The target is flavodoxin from Bastillevirinae.

Target sequence: MTSKKKATMFVYSRKGNTAGILEPLDESYFEYIFQVDKNTIPAEVELAFNDSDVIFIGVPTYFPTYQNEPSYPAYLEVFEYVIKHLEGKTIVVFGSGRSEYALFCGAVDYLGDYLSVKNKVYKFKFEGFPKTSEQNYFKWMVEELLYAE

Starting minibinder sequence: MRRRKPMTEEIRERLRELFERIAEGVPEEIAEAFEEALEEKDPVQIVIALQEYIMLNEDAYEIVEEMFRILKGLR

Structure prediction before any mutation:
Amino acid sequence: MTSKKKATMFVYSRKGNTAGILEPLDESYFEYIFQVDKNTIPAEVELAFNDSDVIFIGVPTYFPTYQNEPSYPAYLEVFEYVIKHLEGKTIVVFGSGRSEYALFCGAVDYLGDYLSVKNKVYKFKFEGFPKTSEQNYFKWMVEELLYAE
Amino acid sequence: MRRRKPMTEEIRERLRELFERIAEGVPEEIAEAFEEALEEKDPVQIVIALQEYIMLNEDAYEIVEEMFRILKGLR
Repeated sequence: MTSKKKATMFVYSRKGNTAGILEPLDESYFEYIFQVDKNTIPAEVELAFNDSDVIFIGVPTYFPTYQNEPSYPAYLEVFEYVIKHLEGKTIVVFGSGRSEYALFCGAVDYLGDYLSVKNKVYKFKFEGFPKTSEQNYFKWMVEELLYAE
Repeated sequence: MRRRKPMTEEIRERLRELFERIAEGVPEEIAEAFEEALEEKDPVQIVIALQEYIMLNEDAYEIVEEMFRILKGLR
């Protein structure tokens, strides 16, 4: 008897590693999909986030981090207001990183920790291009969050 | 659509028994996250903790897959 929850997929993935986790997913899972680039409009993202119960935010970690600062793409700063004002949502922050960095998936940790104050947050981390098992676990999580209950 | 089957105490004990078979190699942070997820009865958090462990120790793969099958059966 559970109706599907409305969801937005917001993913930044210049190298394709972070987006690779999405390969087995059906687009129909999501009411809104943003493959973030220079043409993505923050106001449209804000409207989609507001209409969604579950929000997926894909952020890669491209550089080693030796400090307490995040290591995520500067391009996401354009969306900082929209993302940081989220509250009352279920949010999955996910992304690819490299284990030889001092802070593995530091962008996921930074953004996830920030958002966890006012939202229910899950962090999903993987290294490089995701393995089939990781894609399957992620898909199961998507289905659980959108269809369960 | 069907409601998810509840995570009964029997299911939680089975998951804990399986986790104990790999616990000697598990970093304390992951073991704590697993126990917290069990207490909250949150299968998504359980899967995330287990997936993070496989990245560190592929020897646990078969036991983790069995736990995942149990969690999938809750659907």

Every structure here, and every gain, loss or lack of change in binding, is computed rather than measured.

## Candidate 1: Val26

Alanine in place of Val26 in the binder is expected to raise affinity for the target substantially. Neither side chain makes steady contact with the target from this loop, so the contacts don't explain the gain. The smaller residue may help the binder's own fold settle. Ala26 is carried forward in the parent sequence, the best design so far, on which each new candidate is built.

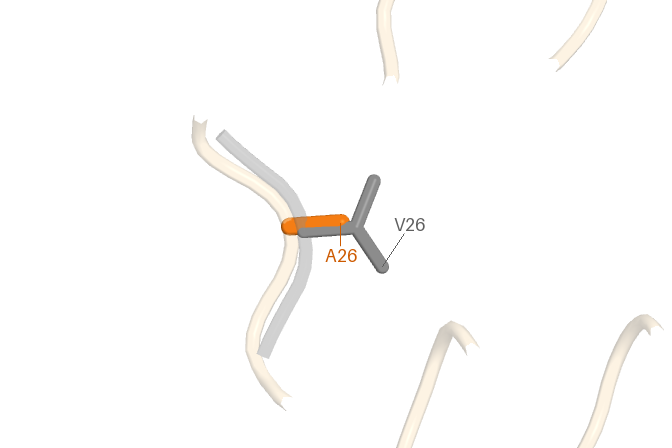
Alanine in place of Val26, with no target residue near enough to draw; close-ups show old side chains in gray, new ones in orange and target residues in blue. Throughout, dashed lines are the polar contacts of just the one model drawn; only those that persist from model to model count as bonds in the text.

## Candidate 2: Gln45

Glutamate in place of Gln45 has a plain predicted consequence for complex formation: a loss. Both residues lie against the target's Tyr122 from helix 3, and glutamate adds a salt bridge to the target's Lys120. The binder's Asp42 already pairs with that lysine in the starting design, so a second carboxylate may cost more in repulsion and desolvation than it returns. Gln45 stays.

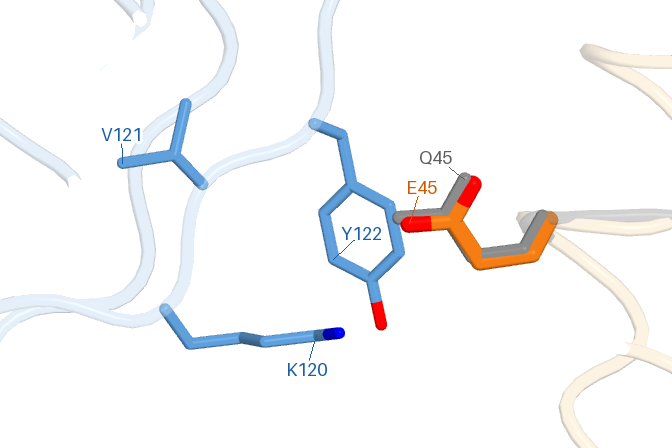
Glutamate in place of Gln45, beside the target's Lys120, Val121 and Tyr122.

## Candidate 3: Gln51

The computed outcome of asparagine in place of Gln51 is no real change in binding. From helix 3, glutamine touches the target's Phe124, Glu134 and Tyr137 and hydrogen-bonds to Glu134 and the backbone of Lys125. The shorter amide keeps only the Tyr137 contact and the backbone bond, which suggests that these are the parts that matter. With nothing gained, the parent sequence keeps glutamine.

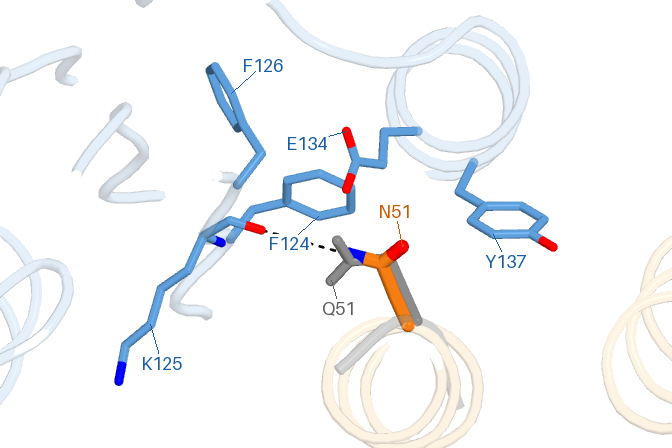
Asparagine in place of Gln51, with the target's Phe124, Lys125, Phe126, Glu134 and Tyr137.

## Candidate 4: Glu65

The predicted effect of tyrosine in place of Glu65 is that binding gets much weaker. Glutamate, on helix 4, rests against the target's Tyr137 and hydrogen-bonds to it, a natural pairing of carboxylate and phenol. The new ring finds no steady partner, and the binder's Met55 also loses touch with the target's Lys125. Glu65 is retained.

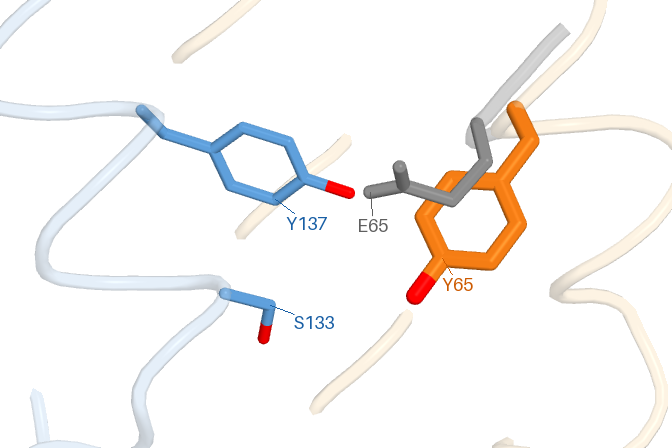
Tyrosine in place of Glu65, near the target's Ser133 and Tyr137.

## Candidate 5: Glu65 and Arg75

With tryptophan in place of Glu65 and asparagine in place of Arg75, the binder's predicted affinity drops sharply. Tryptophan still touches the target's Tyr137, but without the hydrogen bond, and the binder's Ile54 comes away from that ring. At the C-terminus, arginine forms salt bridges with the target's Glu143 and Glu144 and a hydrogen bond to the Trp140 backbone, whereas asparagine holds nothing steadily. Either edit could be responsible, and neither is kept.

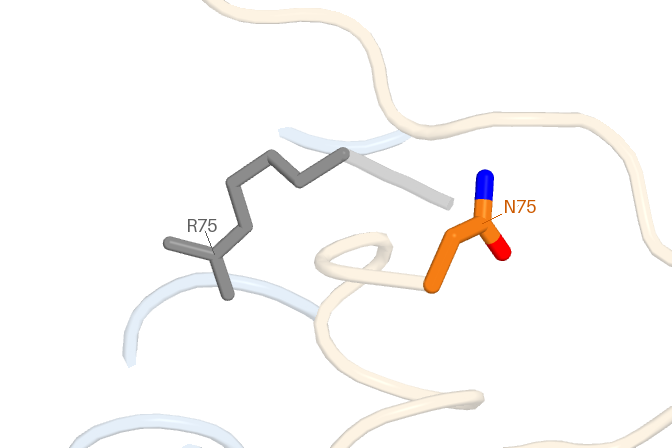
Asparagine in place of Arg75, with the old binder laid onto the new pose and no target residue near enough to draw.

## Candidate 6: Pro43 and Leu71

Methionine in place of Pro43, together with alanine in place of Leu71, is expected to lower affinity considerably. Position 43, on helix 3, still meets the target's Trp140, and position 71, on helix 4, still only grazes it. But the binder's Val44 and Phe68 lose that tryptophan, and Arg75 loses its backbone bond to it. The packing around Trp140 seems to loosen, and a new contact from the binder's Ile48 to the target's Met141 does not compensate. The pair is dropped.

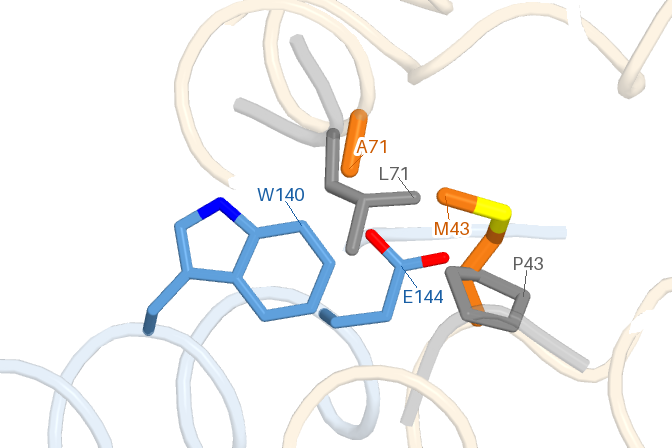
Methionine in place of Pro43 and alanine in place of Leu71, with the target's Trp140 and Glu144.

## Candidate 7: Arg2 and Val44

For glutamate in place of both Arg2 and Val44, the modelled consequence is a large loss, with no reliable pose for the complex. In the parent sequence, Arg2 lies against the target's Tyr147, and Val44 nestles among its Tyr122, Trp140, Met141, Glu144 and Leu145. Burying a charge in that mostly hydrophobic pocket, next to another acid, is a plausible cause, although the edits are not tested separately. Both are discarded.

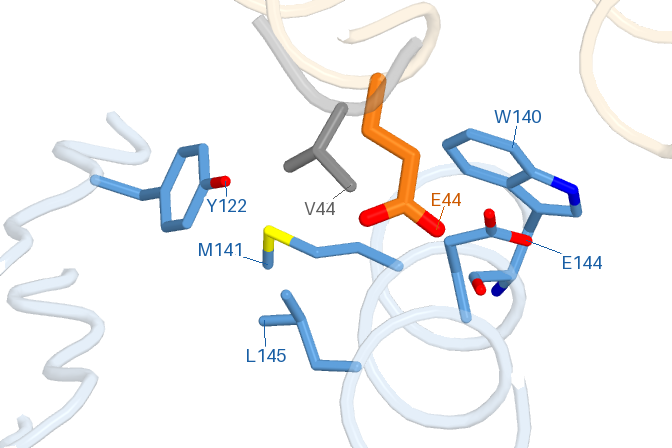
Glutamate in place of Val44, laid onto the parent's pose among the target's Tyr122, Trp140, Met141, Glu144 and Leu145.

## Candidate 8: Gln51

The predicted outcome of aspartate in place of Gln51 is a large loss of binding. Aspartate is about the size of the tolerated asparagine and still touches the target's Tyr137, but the bond to the Lys125 backbone is gone and its charge sits close to that of the target's Glu134. The binder's Met55 also leaves the target's Phe126. This points to chemistry more than length, and glutamine stays.

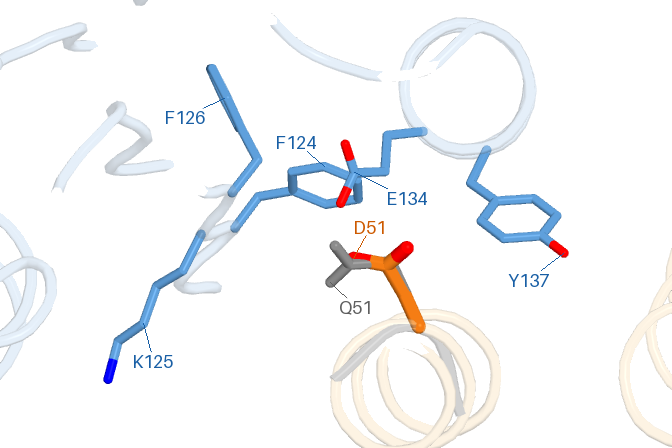
Aspartate in place of Gln51, with the target's Phe124, Lys125, Phe126, Glu134 and Tyr137.

## Candidate 9: Pro43 and Arg75

The expected effect of alanine in place of Pro43 and serine in place of Arg75 is that binding gets stronger. Alanine keeps proline's contact with the target's Trp140. Serine gives up arginine's salt bridges but hydrogen-bonds to the target's Trp140 and Glu144. Elsewhere, the binder's Gln51 loses its bond to the target's Glu134, so neither that bond nor the terminal salt bridges appear essential. The credit cannot be divided, and both edits enter the parent sequence.

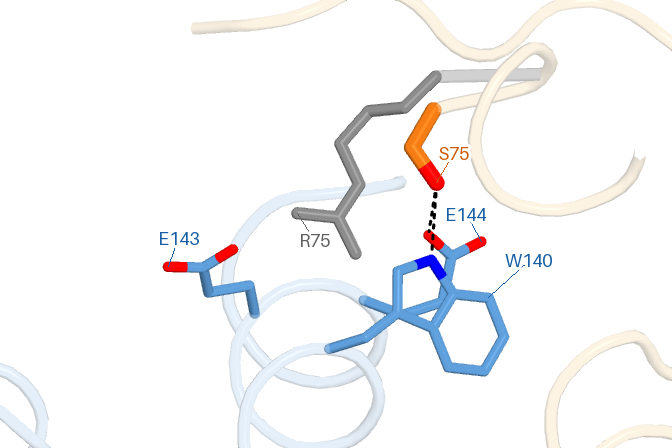
Serine in place of Arg75, with the target's Trp140, Glu143 and Glu144.

## Candidate 10: Gln51

With methionine in place of Gln51, computed affinity falls steeply. Methionine matches glutamine's packing against the target's Phe124, Glu134 and Tyr137, but does not hydrogen-bond to the Lys125 backbone. That bond is the common thread at this position: glutamine and asparagine make it, while aspartate and methionine do not. Filling the space is apparently not enough, and Gln51 remains.

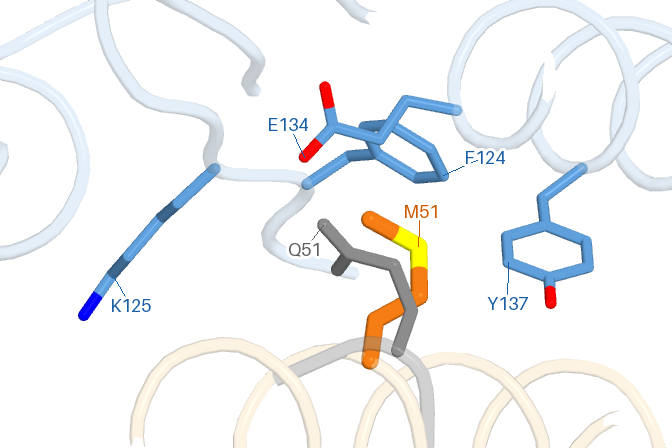
Methionine in place of Gln51, with the target's Phe124, Lys125, Glu134 and Tyr137.

## Candidate 11: Arg4 and Leu71

Tyrosine in place of Arg4, with asparagine in place of Leu71, is expected to lower affinity greatly. From the N-terminal loop, arginine touches the target's Ala148 and forms a salt bridge with Glu144, which tyrosine merely brushes. Position 71 remains marginal to the target's Trp140, yet the binder's Ala43 and Val44 both lose that ring, outweighing, it seems, the contacts gained at its Ile48 and Gln51. Both candidates that replace Leu71 disturb this patch, so leucine may brace it from within, though each carries a second edit. Neither edit is kept.

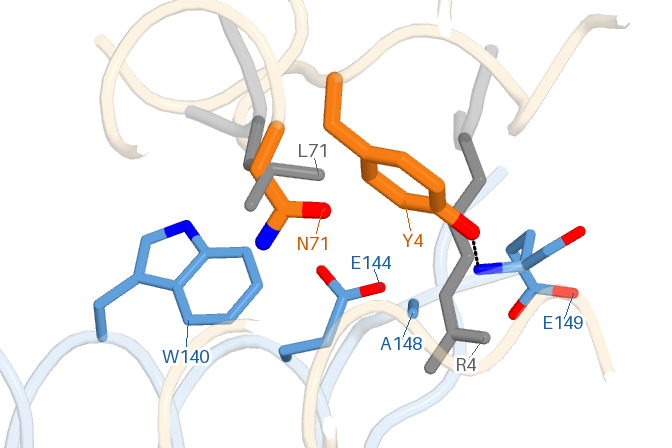
Tyrosine in place of Arg4 and asparagine in place of Leu71, with the old binder laid onto the new pose near the target's Trp140, Glu144, Ala148 and Glu149.

## Candidate 12: Phe68

Valine in place of Phe68 brings a large predicted loss in complex formation. From helix 4, the phenyl ring spans the target's Tyr137 and Trp140, while valine reaches only Tyr137. As a lone edit, this is the cleanest evidence that covering Trp140 matters. The parent sequence keeps Phe68.

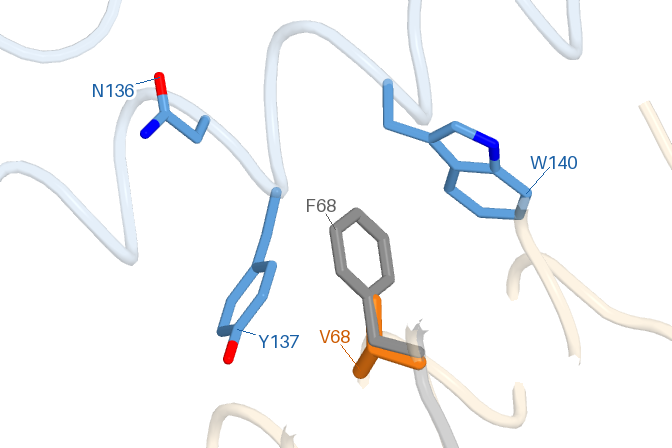
Valine in place of Phe68, with the target's Asn136, Tyr137 and Trp140.

## Candidate 13: Glu40 and Met55

The modelled outcome of lysine in place of Glu40 and tyrosine in place of Met55 is a large loss of binding. Glu40, on helix 2, only skims the target's Lys120, and lysine makes no steady contact. Met55, on helix 3, lies against the target's Phe104, Lys125 and Phe126, whereas tyrosine hydrogen-bonds to Glu134 and the Glu127 backbone instead. The binder's Gln45 and Ile54 lose their packing too. Trading a hydrophobic fit for polar bonds may be the cost, though the charge reversal could contribute. Both edits are dropped.

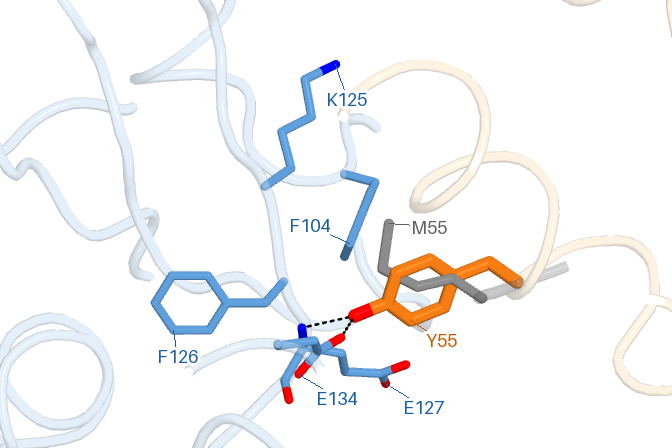
Tyrosine in place of Met55, with the target's Phe104, Lys125, Phe126, Glu127 and Glu134.

## Candidate 14: Gln45

The predicted effect of valine in place of Gln45 is much weaker binding, and the complex has no dependable pose. Glutamine's one contact, with the target's Tyr122, hardly explains so large a change. Since glutamate also does worse, the position may need a long, neutral side chain, and beta-branched valine also suits a helix less well. Gln45 stays.

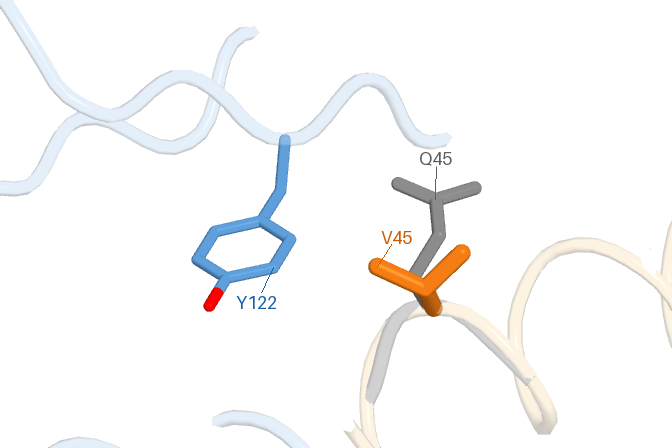
Valine in place of Gln45, beside the target's Tyr122.

## Candidate 15: Ile48 and Glu58

With valine in place of Ile48 and glycine in place of Glu58, expected affinity drops a long way. Valine keeps the target's Lys123 but no longer reaches Tyr122, and glycine gives up a faint contact with the target's Lys131. The binder's Val47, Gln51 and Ile54 all come off the target's Tyr137, as though helix 3 has shifted. New polar contacts, including a salt bridge from the binder's Glu52 to the target's Lys125, do not rescue it. The parent sequence is unchanged.

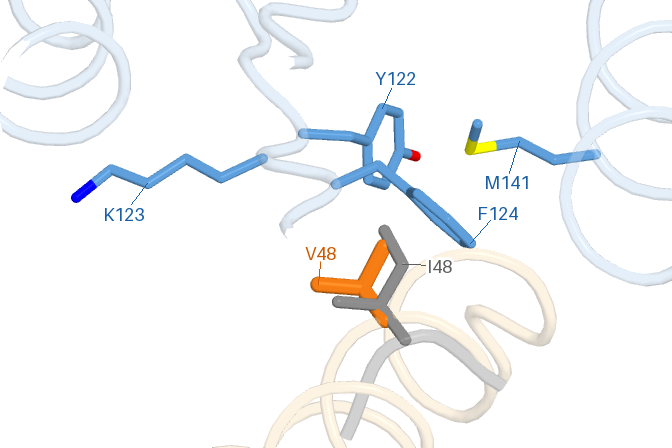
Valine in place of Ile48, with the target's Tyr122, Lys123, Phe124 and Met141.

## Candidate 16: Val44 and Ile54

Isoleucine in place of Val44, together with alanine in place of Ile54, is expected to raise affinity. Ile44 meets the same target residues as valine (Tyr122, Trp140, Met141, Glu144 and Leu145), and its extra carbon may fill the pocket better. Ala54 gives up the target's Tyr137, so that particular contact appears dispensable. Neither edit is isolated, and both are carried forward.

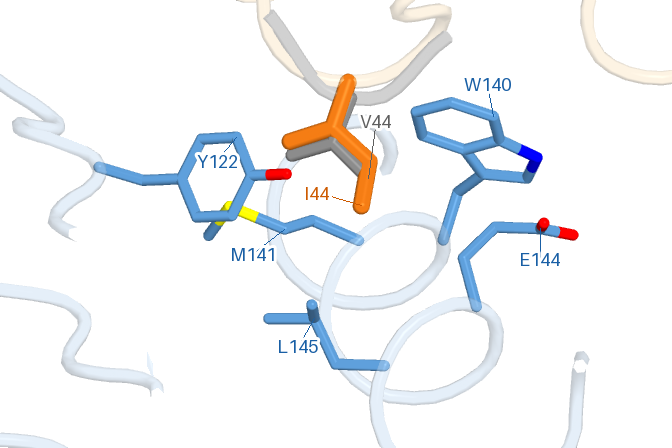
Isoleucine in place of Val44, among the target's Tyr122, Trp140, Met141, Glu144 and Leu145.

## Candidate 17: Val47 and Glu65

For serine in place of Val47 and leucine in place of Glu65, the computed consequence is a large loss. Valine, on helix 3, touches the target's Tyr137 and Trp140, but serine keeps only Trp140, which the binder's Ala43 now loses. Leucine scarcely reaches Tyr137 and cannot hydrogen-bond to it. Both edits thus remove contacts with the same tyrosine, and every replacement of Glu65 has forfeited its bond. Neither is kept.

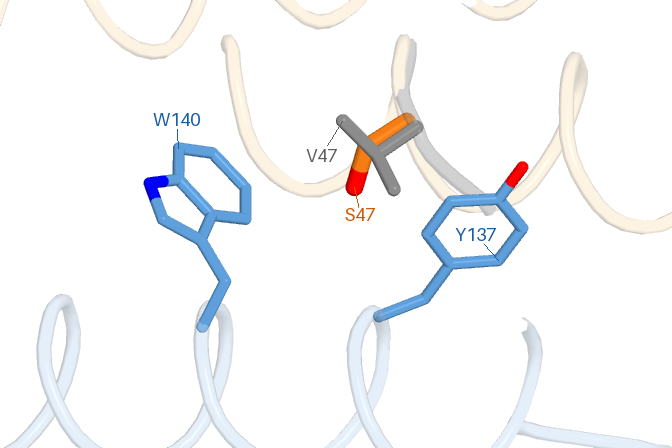
Serine in place of Val47, with the target's Tyr137 and Trp140.

## Candidate 18: Ala31 and Arg69

The predicted outcome of lysine in place of Ala31 and glutamine in place of Arg69 is no real change in binding. These positions, on helices 2 and 4, have no steady target contact before or after. Elsewhere, the binder's Met1 and Tyr61 pick up the target's Ser3 and Ser133, respectively, and its Glu65 loses packing against the target's Tyr137 while keeping the hydrogen bond. The parent sequence stands.

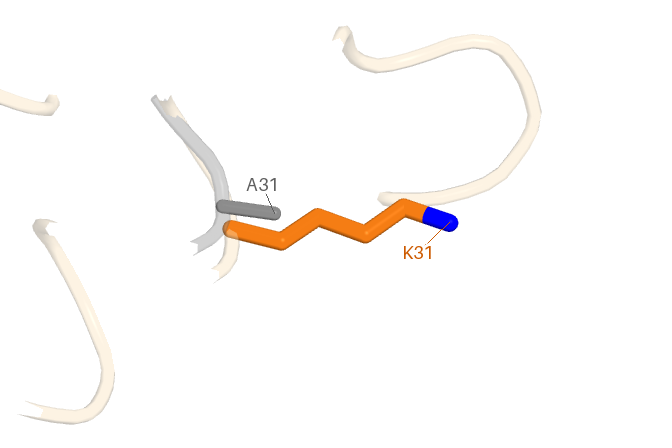
Lysine in place of Ala31, with no target residue near enough to draw.

## What the target wants

The best design overall is candidate 16, carrying Ala26, Ala43, Ile44, Ala54 and Ser75. It is predicted to bind far better than the starting design, with a confidently modelled interface.

Final sequence: MRRRKPMTEEIRERLRELFERIAEGAPEEIAEAFEEALEEKDAIQIVIALQEYAMLNEDAYEIVEEMFRILKGLS

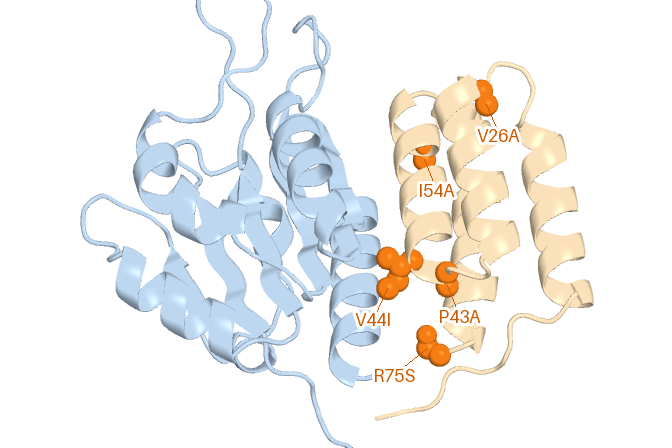
The whole final complex, with the target in pale blue, the binder in pale orange and side chains that differ from the start as orange spheres.

The predictions favor hydrophobic cover for the target's Tyr137 and Trp140, supplied by the binder's Val47 and Phe68, with a compact residue at 43. They favor a branched aliphatic at binder position 44, in the pocket between the target's Tyr122, Trp140, Met141 and Leu145. Ile48 and Met55 extend the binder's packing to the target's Tyr122 and Phe126, though both are tested only in paired edits.

The preferred polar groups on the binder are an amide at 51 for the target's Lys125 backbone, glutamate at 65 for its Tyr137, and glutamine at 45 against its Tyr122. The binder's Arg2 and Arg4 pair with the target's Glu144, and serine suffices at 75. Away from the interface, alanine is favored at 26.

The predictions argue against acids at binder positions 45 and 51, and probably 44, against valine at 45 or 68, and against hydrophobic replacements at 51 or 65. Leu71 is probably best left alone. New salt bridges or hydrogen bonds are no guarantee of a predicted gain, especially when packing on the target's Tyr137 or Trp140 is lost along the way.